# Mutating a minibinder against a Bartonella phage-related protein

The site on this phage-related protein from Bartonella poses a problem of mixed chemistry. Its helices and adjoining loops set hydrophobic side chains among charged and amide groups, so a binder must cover nonpolar surface while accommodating polar neighbors.

Target sequence: MSNAMPWIRFHLDDWINDTDKMTSEQRGVYITLLVRMYDKKAPIKEDFETLARVCNCSQKKFATIVEYLTKNNKLLQTDKGLWNARVEKELKEAAWHKHREDKENVQ

Starting binder, 94 residues: SELRERVAALVRRVLAALGFTARQIDPAEAEVRDDLDPDPTEERERRAVSADPAAGVGIKVLIINAPGEPTRVTVFYSRGGLYGMLTAELPPLQ

Folding the sequences together gives this model.
């Protein structure tokens, strides 16, 4: 059995480049949304009231930051909610590695 | 232009579906028409904003248009202190 804590790979250069021009509040919202997408492994529902509380900021501030993130292609809207292209890529890559490991371990 | 009219019509449909009145929609649609001048060989971002402070309504439109890709139209809205967004796409125009 496994008691592993959830974790993700953190690509330092990507983070630095993606957030170079962001304020601390923008970075805080961005990473919080990313972590929730990774945790759920799926898009997160567009409940601005709840998400603003999760990010510990006003709904107005949250909405302004979401607008910024969307404009800069850090945040994507899908039929199932807020999403991110890098999260999708990482999840697919992780699934591919697991599939290969499963085939190698099949007895 | 064809792209201008298609985007303006989409903005009107989206805002109407969200329950905004023609008085609230008309300025936002006009701003989209004034600001939208697509060139399929260039990446462009357009934004049209209309607000009605007396009704507590805010509308912001983000348009992302790139060659060979669908045009994305995202409407950010506020009404009575509630905030939201809705995105719709148009096929690429060449």
């Amino acid at each position: 059995m496994s008691n592993a804590m959830p974790w993700i790979r953190f690509h330092l250069d990507d983070w630095i480049n993606d957030t170079d021009k962001m304020t601390s509040e923008q970075r805080g919202v961005y990473i919080t949304l990313l972590v929730r997408m990774y945790d759920k492994k799926a898009p997160i529902k567009e409940d601005f009231e709840t998400l603003a509380r999760v990010c510990n900021c006003s709904q107005k501030k949250f909405a302004t930051i979401v607008e910024y993130l969307t404009k800069n292609n850090k945040l994507l809207q899908t039929d199932k909610g807020l999403w991110n292209a890098r999260v999708e890529k990482e999840l697919k890559e992780a699934a591919w590695h697991k599939h290969r490991e499963d085939k190698e371990n099949v007895q | 232009s064809e792209l201008r009219e298609r985007v303006a019509a989409l903005v009107r449909r989206v805002l109407a579906a969200l329950g905004f009145t023609a008085r609230q929609i008309d300025p936002a649609e006009a701003e989209v028409r004034d600001d939208l001048d697509p060139d399929p060989t260039e990446e462009r971002e357009r934004r049209a904003v209309s607000a009605d402070p007396a009704a507590g309504v805010g509308i912001k439109v983000l348009i992302i248009n790139a060659p060979g890709e669908p045009t994305r139209v995202t409407v950010f809205y506020s009404r009575g202190g509630l905030y939201g967004m809705l995105t719709a796409e148009l096929p690429p125009l060449q």

The binder faces the site with four strands. All structures and binding effects here are computed rather than measured. Each round is compared with the reference, meaning the best design so far.

## Round 1: I64S, M85Y, T87K

Binder I64, on strand 2, grazes target T70, K71 and N73. On strand 4, M85 rests against target F48 and Q77, while T87 contacts Q77 and forms a backbone hydrogen bond with it. The three mutations are evaluated for their effect on binding, and the predicted call is unfavorable.

The variant has no reliable pose, and the loss cannot be assigned to any one mutation. The starting design remains the reference.

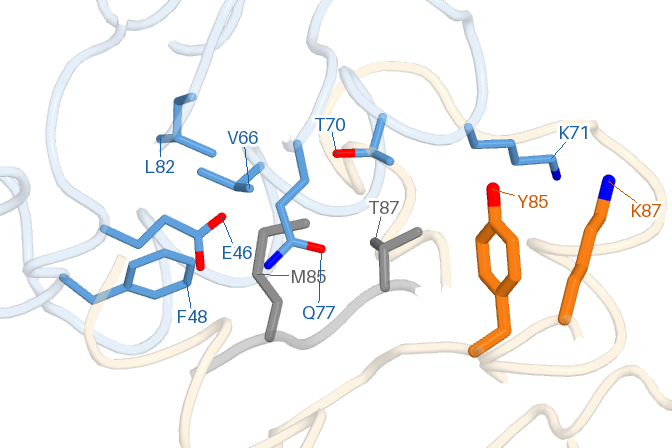
M85Y and T87K overlaid on the reference pose near target F48 and Q77, with old side chains gray, new ones orange and target residues blue. Only one of the repeated predictions is pictured each time, with dashes for its possible hydrogen bonds; the text counts only contacts that most of the models share.

## Round 2: L82R

Binder L82, on strand 4, only brushes target Q59. Predicted affinity class for L82R: improved.

Arginine touches Q59 just as lightly, but binder M85 gains a backbone hydrogen bond to target Q77. The strand may settle better, though the local contacts do not explain the gain. L82R is carried forward.

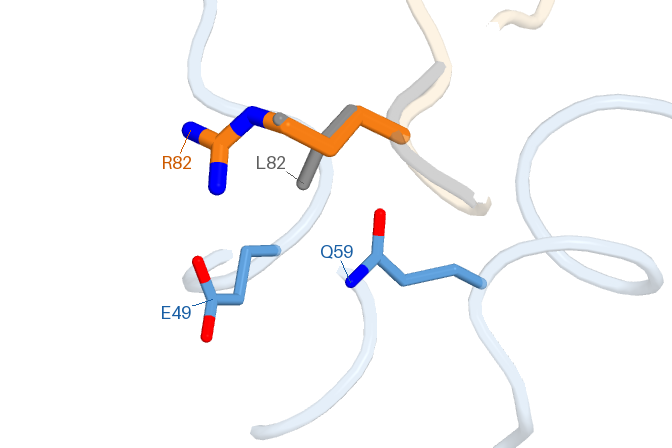
L82R with target E49 and Q59.

## Round 3: Y83V

Binder Y83, on strand 4, lies against target F48, Q59, K60 and A63. What Y83V is predicted to do to binding is weaken it greatly.

No dependable pose emerges. Valine probably lacks the reach and flat surface with which tyrosine covers this helical patch. Y83 stays.

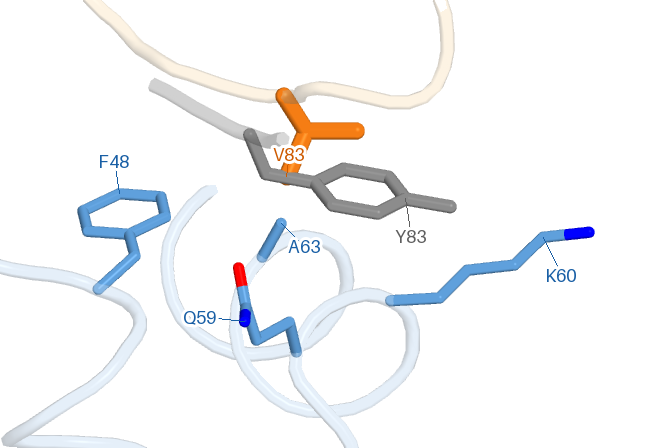
Y83V with target F48, Q59, K60 and A63.

## Round 4: F76Y, G84H, L86N

Binder F76, on strand 3, presses against target V66, E67 and T70. On strand 4, G84 skims target F48 and L86 skims Q77. Assessed with all three mutations, the binder is predicted to underperform the reference by far.

It cannot be placed with confidence and is dropped. A buried hydroxyl at 76 or crowding at 84 could contribute, but neither is isolated.

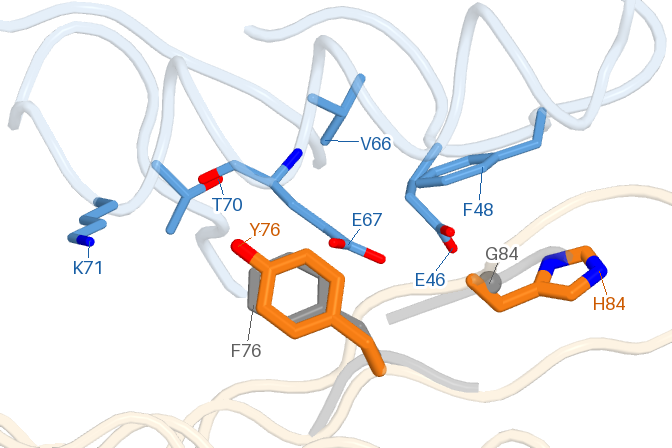
F76Y and G84H overlaid on the reference pose near target F48, V66, E67 and T70.

## Round 5: E43R, E45V, G81D

Binder loop residue E43 has no lasting target contact. E45, on strand 1, leans on target K71, and binder loop residue G81 grazes target Q59. In this variant, modelled recognition of the target is improved over the reference.

R43 now hydrogen-bonds to target N73 and the backbone of K71. V45 keeps the K71 contact, D81 remains marginal, and binder M85 picks up target V66. Arginine's long reach to the helix end is a plausible cause, although the credit cannot be divided. All three mutations join the reference.

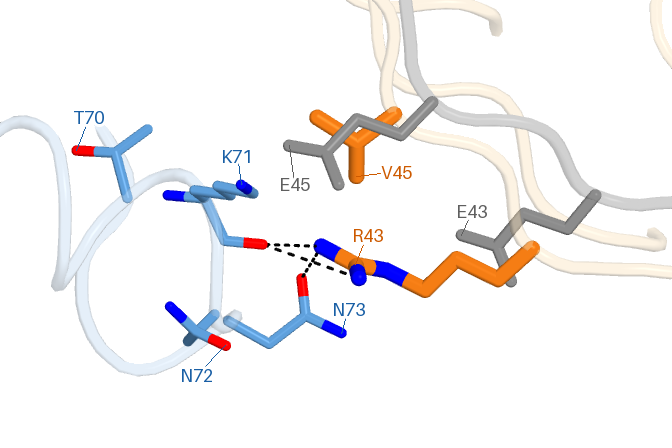
E43R and E45V with target T70, K71, N72 and N73.

## Round 6: M85N

Binder M85 now nestles among target E46, F48, V66, Q77 and L82, with backbone hydrogen bonds to E46 and Q77. When M85N is introduced into the reference, predicted binding declines steeply.

The pose becomes uncertain. A short, polar amide is probably a poor substitute for flexible methionine in this partly hydrophobic hollow. M85 is retained.

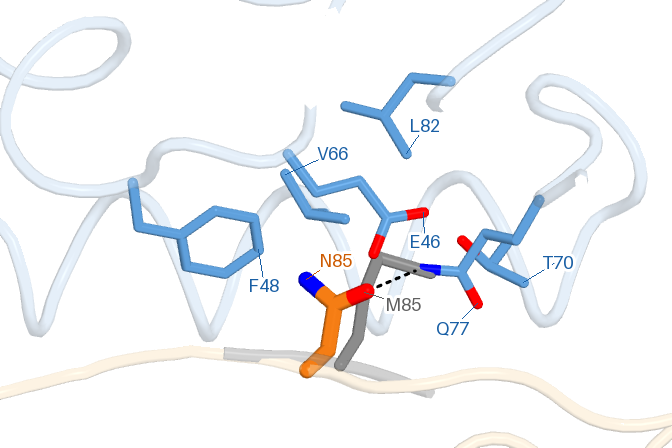
M85N with target E46, F48, V66, Q77 and L82.

## Round 7: K60H

Binder K60, on strand 2, forms a salt bridge with target E67. K60H is evaluated for its effect on binding, and the computed call is favorable.

H60 hydrogen-bonds to E67 and lies against it, and binder L62 now reaches E67 too. Binder R43 gains a hydrogen bond to the target T70 backbone but loses its bond to N73, while binder M85 loses its backbone bond to target E46. With binder R47 already pairing with E67's charge, a compact ring may offer more than another flexible cation. K60H is carried forward.

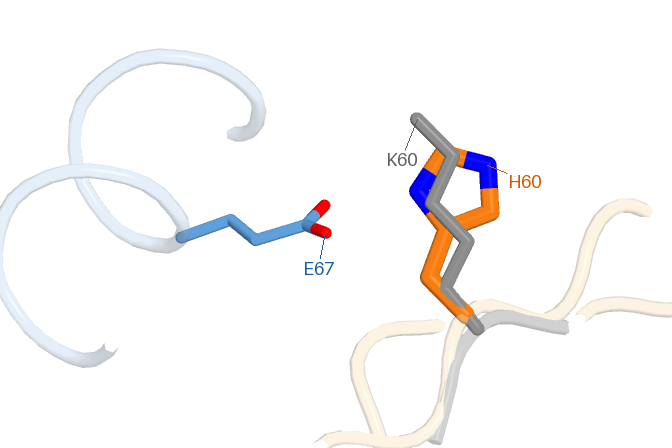
K60H with target E67.

## Round 8: R47E, H60R, F76W

All three binder residues meet target E67: R47, on strand 1, through a salt bridge, H60 through a hydrogen bond, and F76 through packing that extends to V66 and T70. Predicted affinity class for the combination: severely compromised.

No trustworthy pose results, and the reference stands. Glutamate at 47 would be expected to repel E67, and the larger residues may crowd the helix, but these effects are confounded.

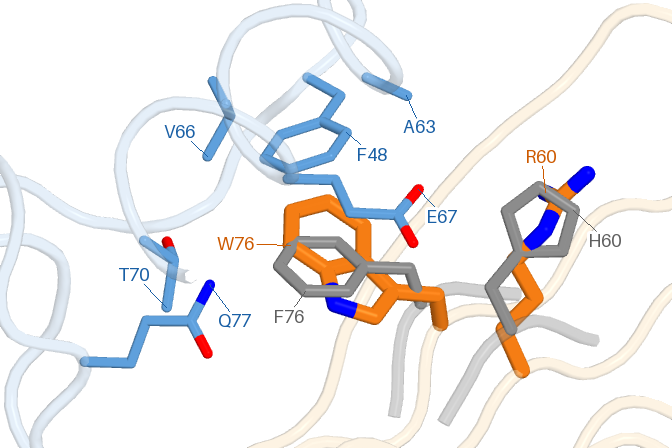
F76W and H60R with target A63, V66, E67 and T70.

## Round 9: F76W

Here only binder F76 changes, where it covers target V66, E67 and T70. What F76W does to modelled binding is weaken it sharply.

The new contacts cannot be established, but the larger indole probably overfills a space suited to phenylalanine. This mutation is damaging by itself, so round 8 says little about its companions. F76 stays.

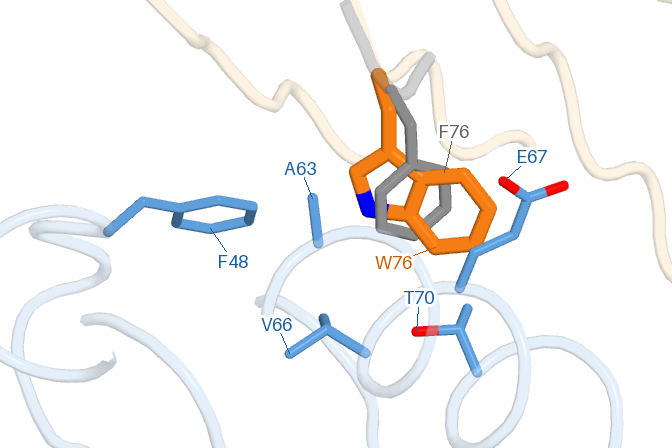
F76W overlaid on the reference pose near target F48, A63, V66, E67 and T70.

## Round 10: R43Y, M85I, T87H

Binder R43 hydrogen-bonds to the target backbone at T70 and K71. M85 sits among target E46, F48, Q77 and L82, and T87 holds Q77 through backbone and side-chain hydrogen bonds. Assessed with these mutations, the binder is expected to fall far short of the reference.

Its placement is unresolved, and it is set aside. Losing arginine's donors, branching at 85 or losing threonine's hydroxyl could each matter.

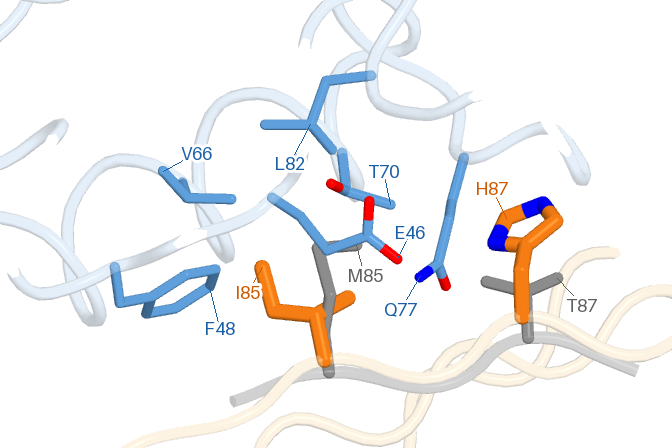
M85I and T87H overlaid on the reference pose near target E46, F48, Q77 and L82.

## Round 11: L62R, G84S, M85F

Binder L62, on strand 2, lies along target E67, T70 and K71. G84 just reaches target F48, and M85 occupies the hollow between F48 and Q77. In this variant, predicted recognition is far poorer than in the reference.

Without a credible pose, the cause stays open. Arginine brings positive charge near target K71, and a rigid ring may not fit where methionine bends. None of the mutations is kept.

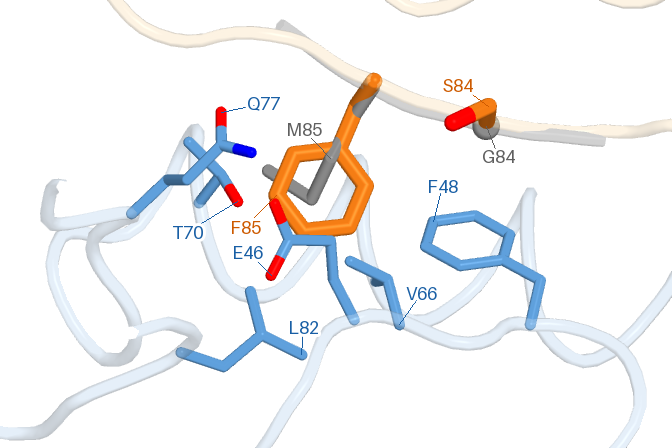
M85F and G84S overlaid on the reference pose near target F48, V66, Q77 and L82.

## Round 12: Y83D

Binder Y83 still spans target F48, Q59, K60 and A63. When Y83D is introduced into the reference, computed binding declines drastically.

No convincing pose remains. Any attraction between aspartate and target K60 seems insufficient, and, as with valine, lost ring packing is the likely cost. The reference is unchanged.

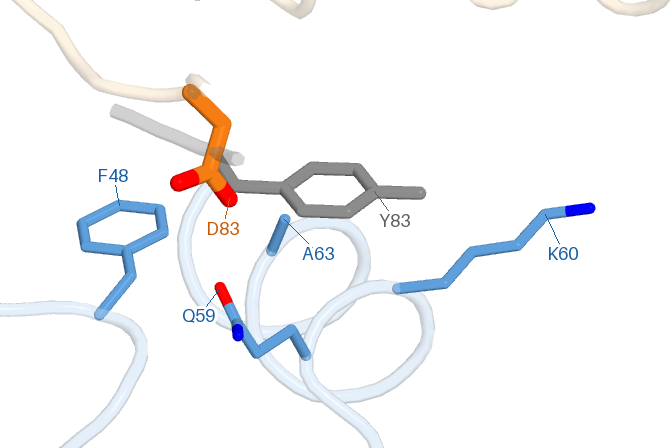
Y83D overlaid on the reference pose near target F48, Q59, K60 and A63.

## Round 13: R47E, G84S, T87H

Binder R47 pairs with target E67, G84 brushes target F48, and T87 hydrogen-bonds to target Q77. The set is evaluated for its effect on binding, and the predicted call is strongly unfavorable.

The variant has no well-defined pose and is dropped. Charge repulsion at 47 would fit both this result and round 8, but G84S and T87H also appear in other poorly ranked variants.

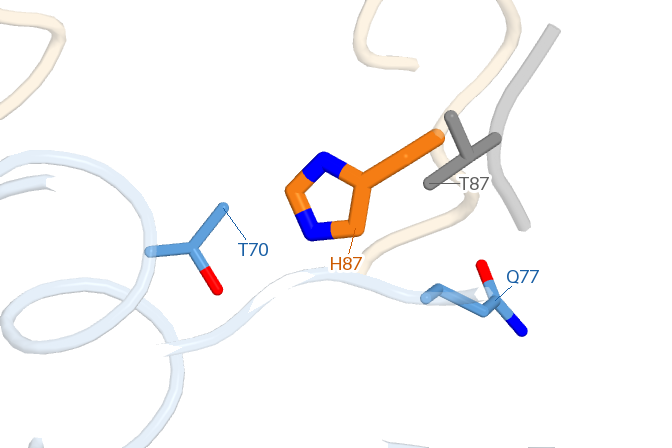
T87H overlaid on the reference pose near target T70 and Q77.

## Round 14: R43L, I64Y, F76Y

These binder residues gather around target T70: R43 bonds to its backbone, I64 touches it lightly, and F76 sits against it. Expected affinity class for the trio: heavily compromised.

The binding geometry is uncertain, and the reference holds. Leucine cannot supply arginine's side-chain hydrogen bonds, and either tyrosine could crowd the helix. F76Y is suspect, as in round 4, but is not isolated.

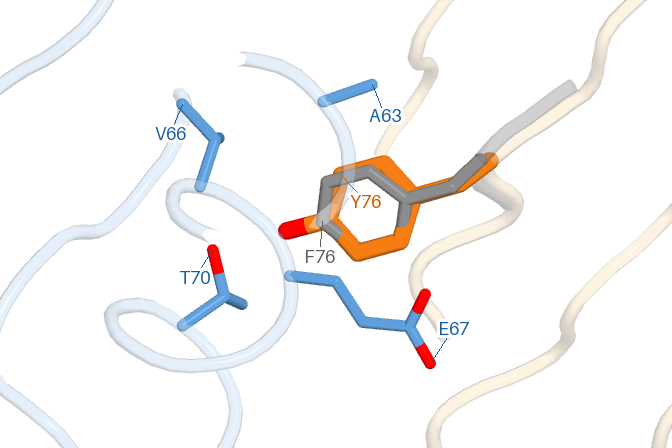
F76Y overlaid on the reference pose near target A63, V66, E67 and T70.

## Round 15: L90I

Binder L90 lies in a loop with no persistent target contact. What L90I is predicted to do to binding is weaken it.

Isoleucine makes no lasting contact either, so the interface does not explain the result. L90 stays.

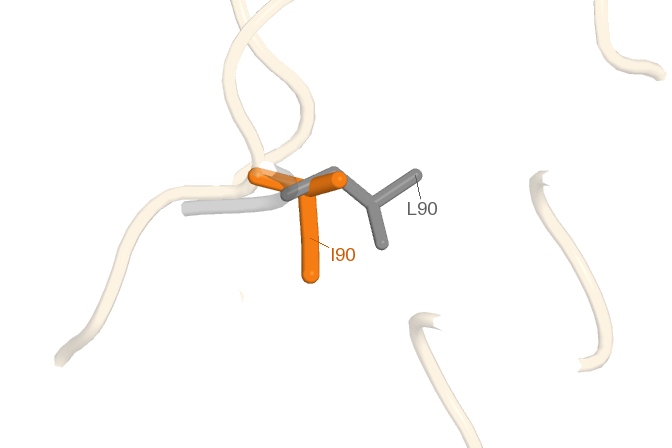
L90I, with no target residue near enough to draw.

## Round 16: R72A, F76H, L86A

Binder R72, on strand 3, now only skims target L76 and Q77. Binder F76 covers target V66, E67 and T70, and L86 grazes target Q77. Assessed with these mutations, the binder is predicted to underperform the reference by a wide margin.

No reliable pose is found, and the variant is dropped. Histidine may be too polar beside V66, though the alanines could also destabilize their strands.

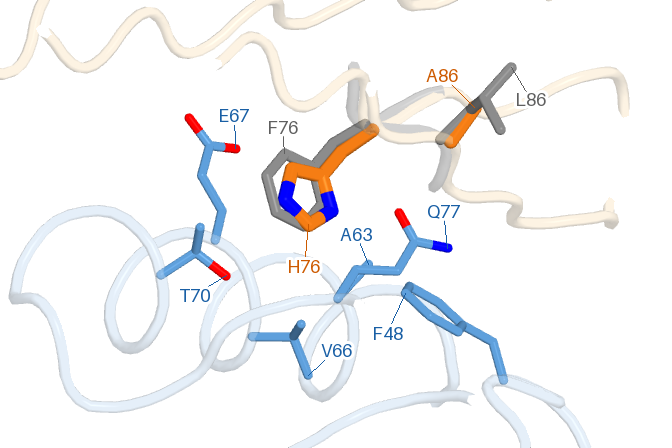
F76H and L86A overlaid on the reference pose near target V66, E67, T70 and Q77.

## The resulting design: E43R, E45V, K60H, G81D, L82R

The best design overall is the reference from round 7. Its predicted binding ranks far above that of the start, and its interface is modelled with confidence.

Final sequence: SELRERVAALVRRVLAALGFTARQIDPAEAEVRDDLDPDPTERRVRRAVSADPAAGVGIHVLIINAPGEPTRVTVFYSRGDRYGMLTAELPPLQ

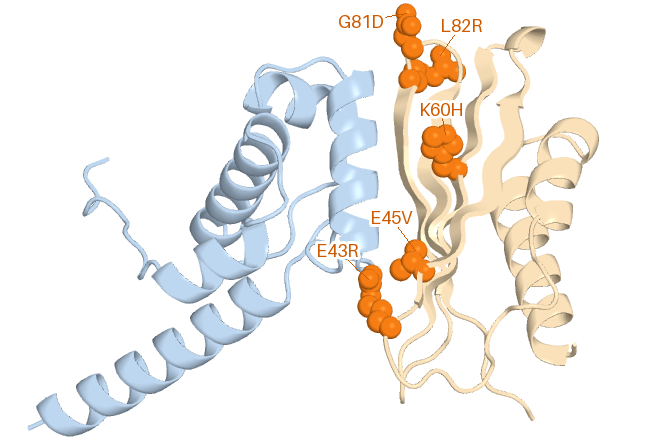
The whole final complex, with the target pale blue, the binder pale orange and side chains that differ from the start as orange spheres.

## What this target wants

The predictions favor a closely fitted hydrophobic center: binder F76 against target V66, E67 and T70, Y83 across target F48, Q59, K60 and A63, and M85 between target F48 and Q77. Single mutations support each choice and argue against a larger ring at 76, small or acidic residues at 83, and a short amide at 85.

Around that center, they favor polar partners for the target's polar groups. Histidine is preferred to lysine at binder position 60, beside target E67. The best model also has R47 pairing with E67, R43 donating to the target backbone at T70 and K71, T87 bonding to target Q77, and aliphatic V45 and L62 against K71. These positions change only in combinations, so their individual weights are less certain, as is the case against acid at 47.

Finally, the predictions favor arginine over leucine at binder position 82 and leucine over isoleucine at 90, so residues with little target contact should not be assumed free to change.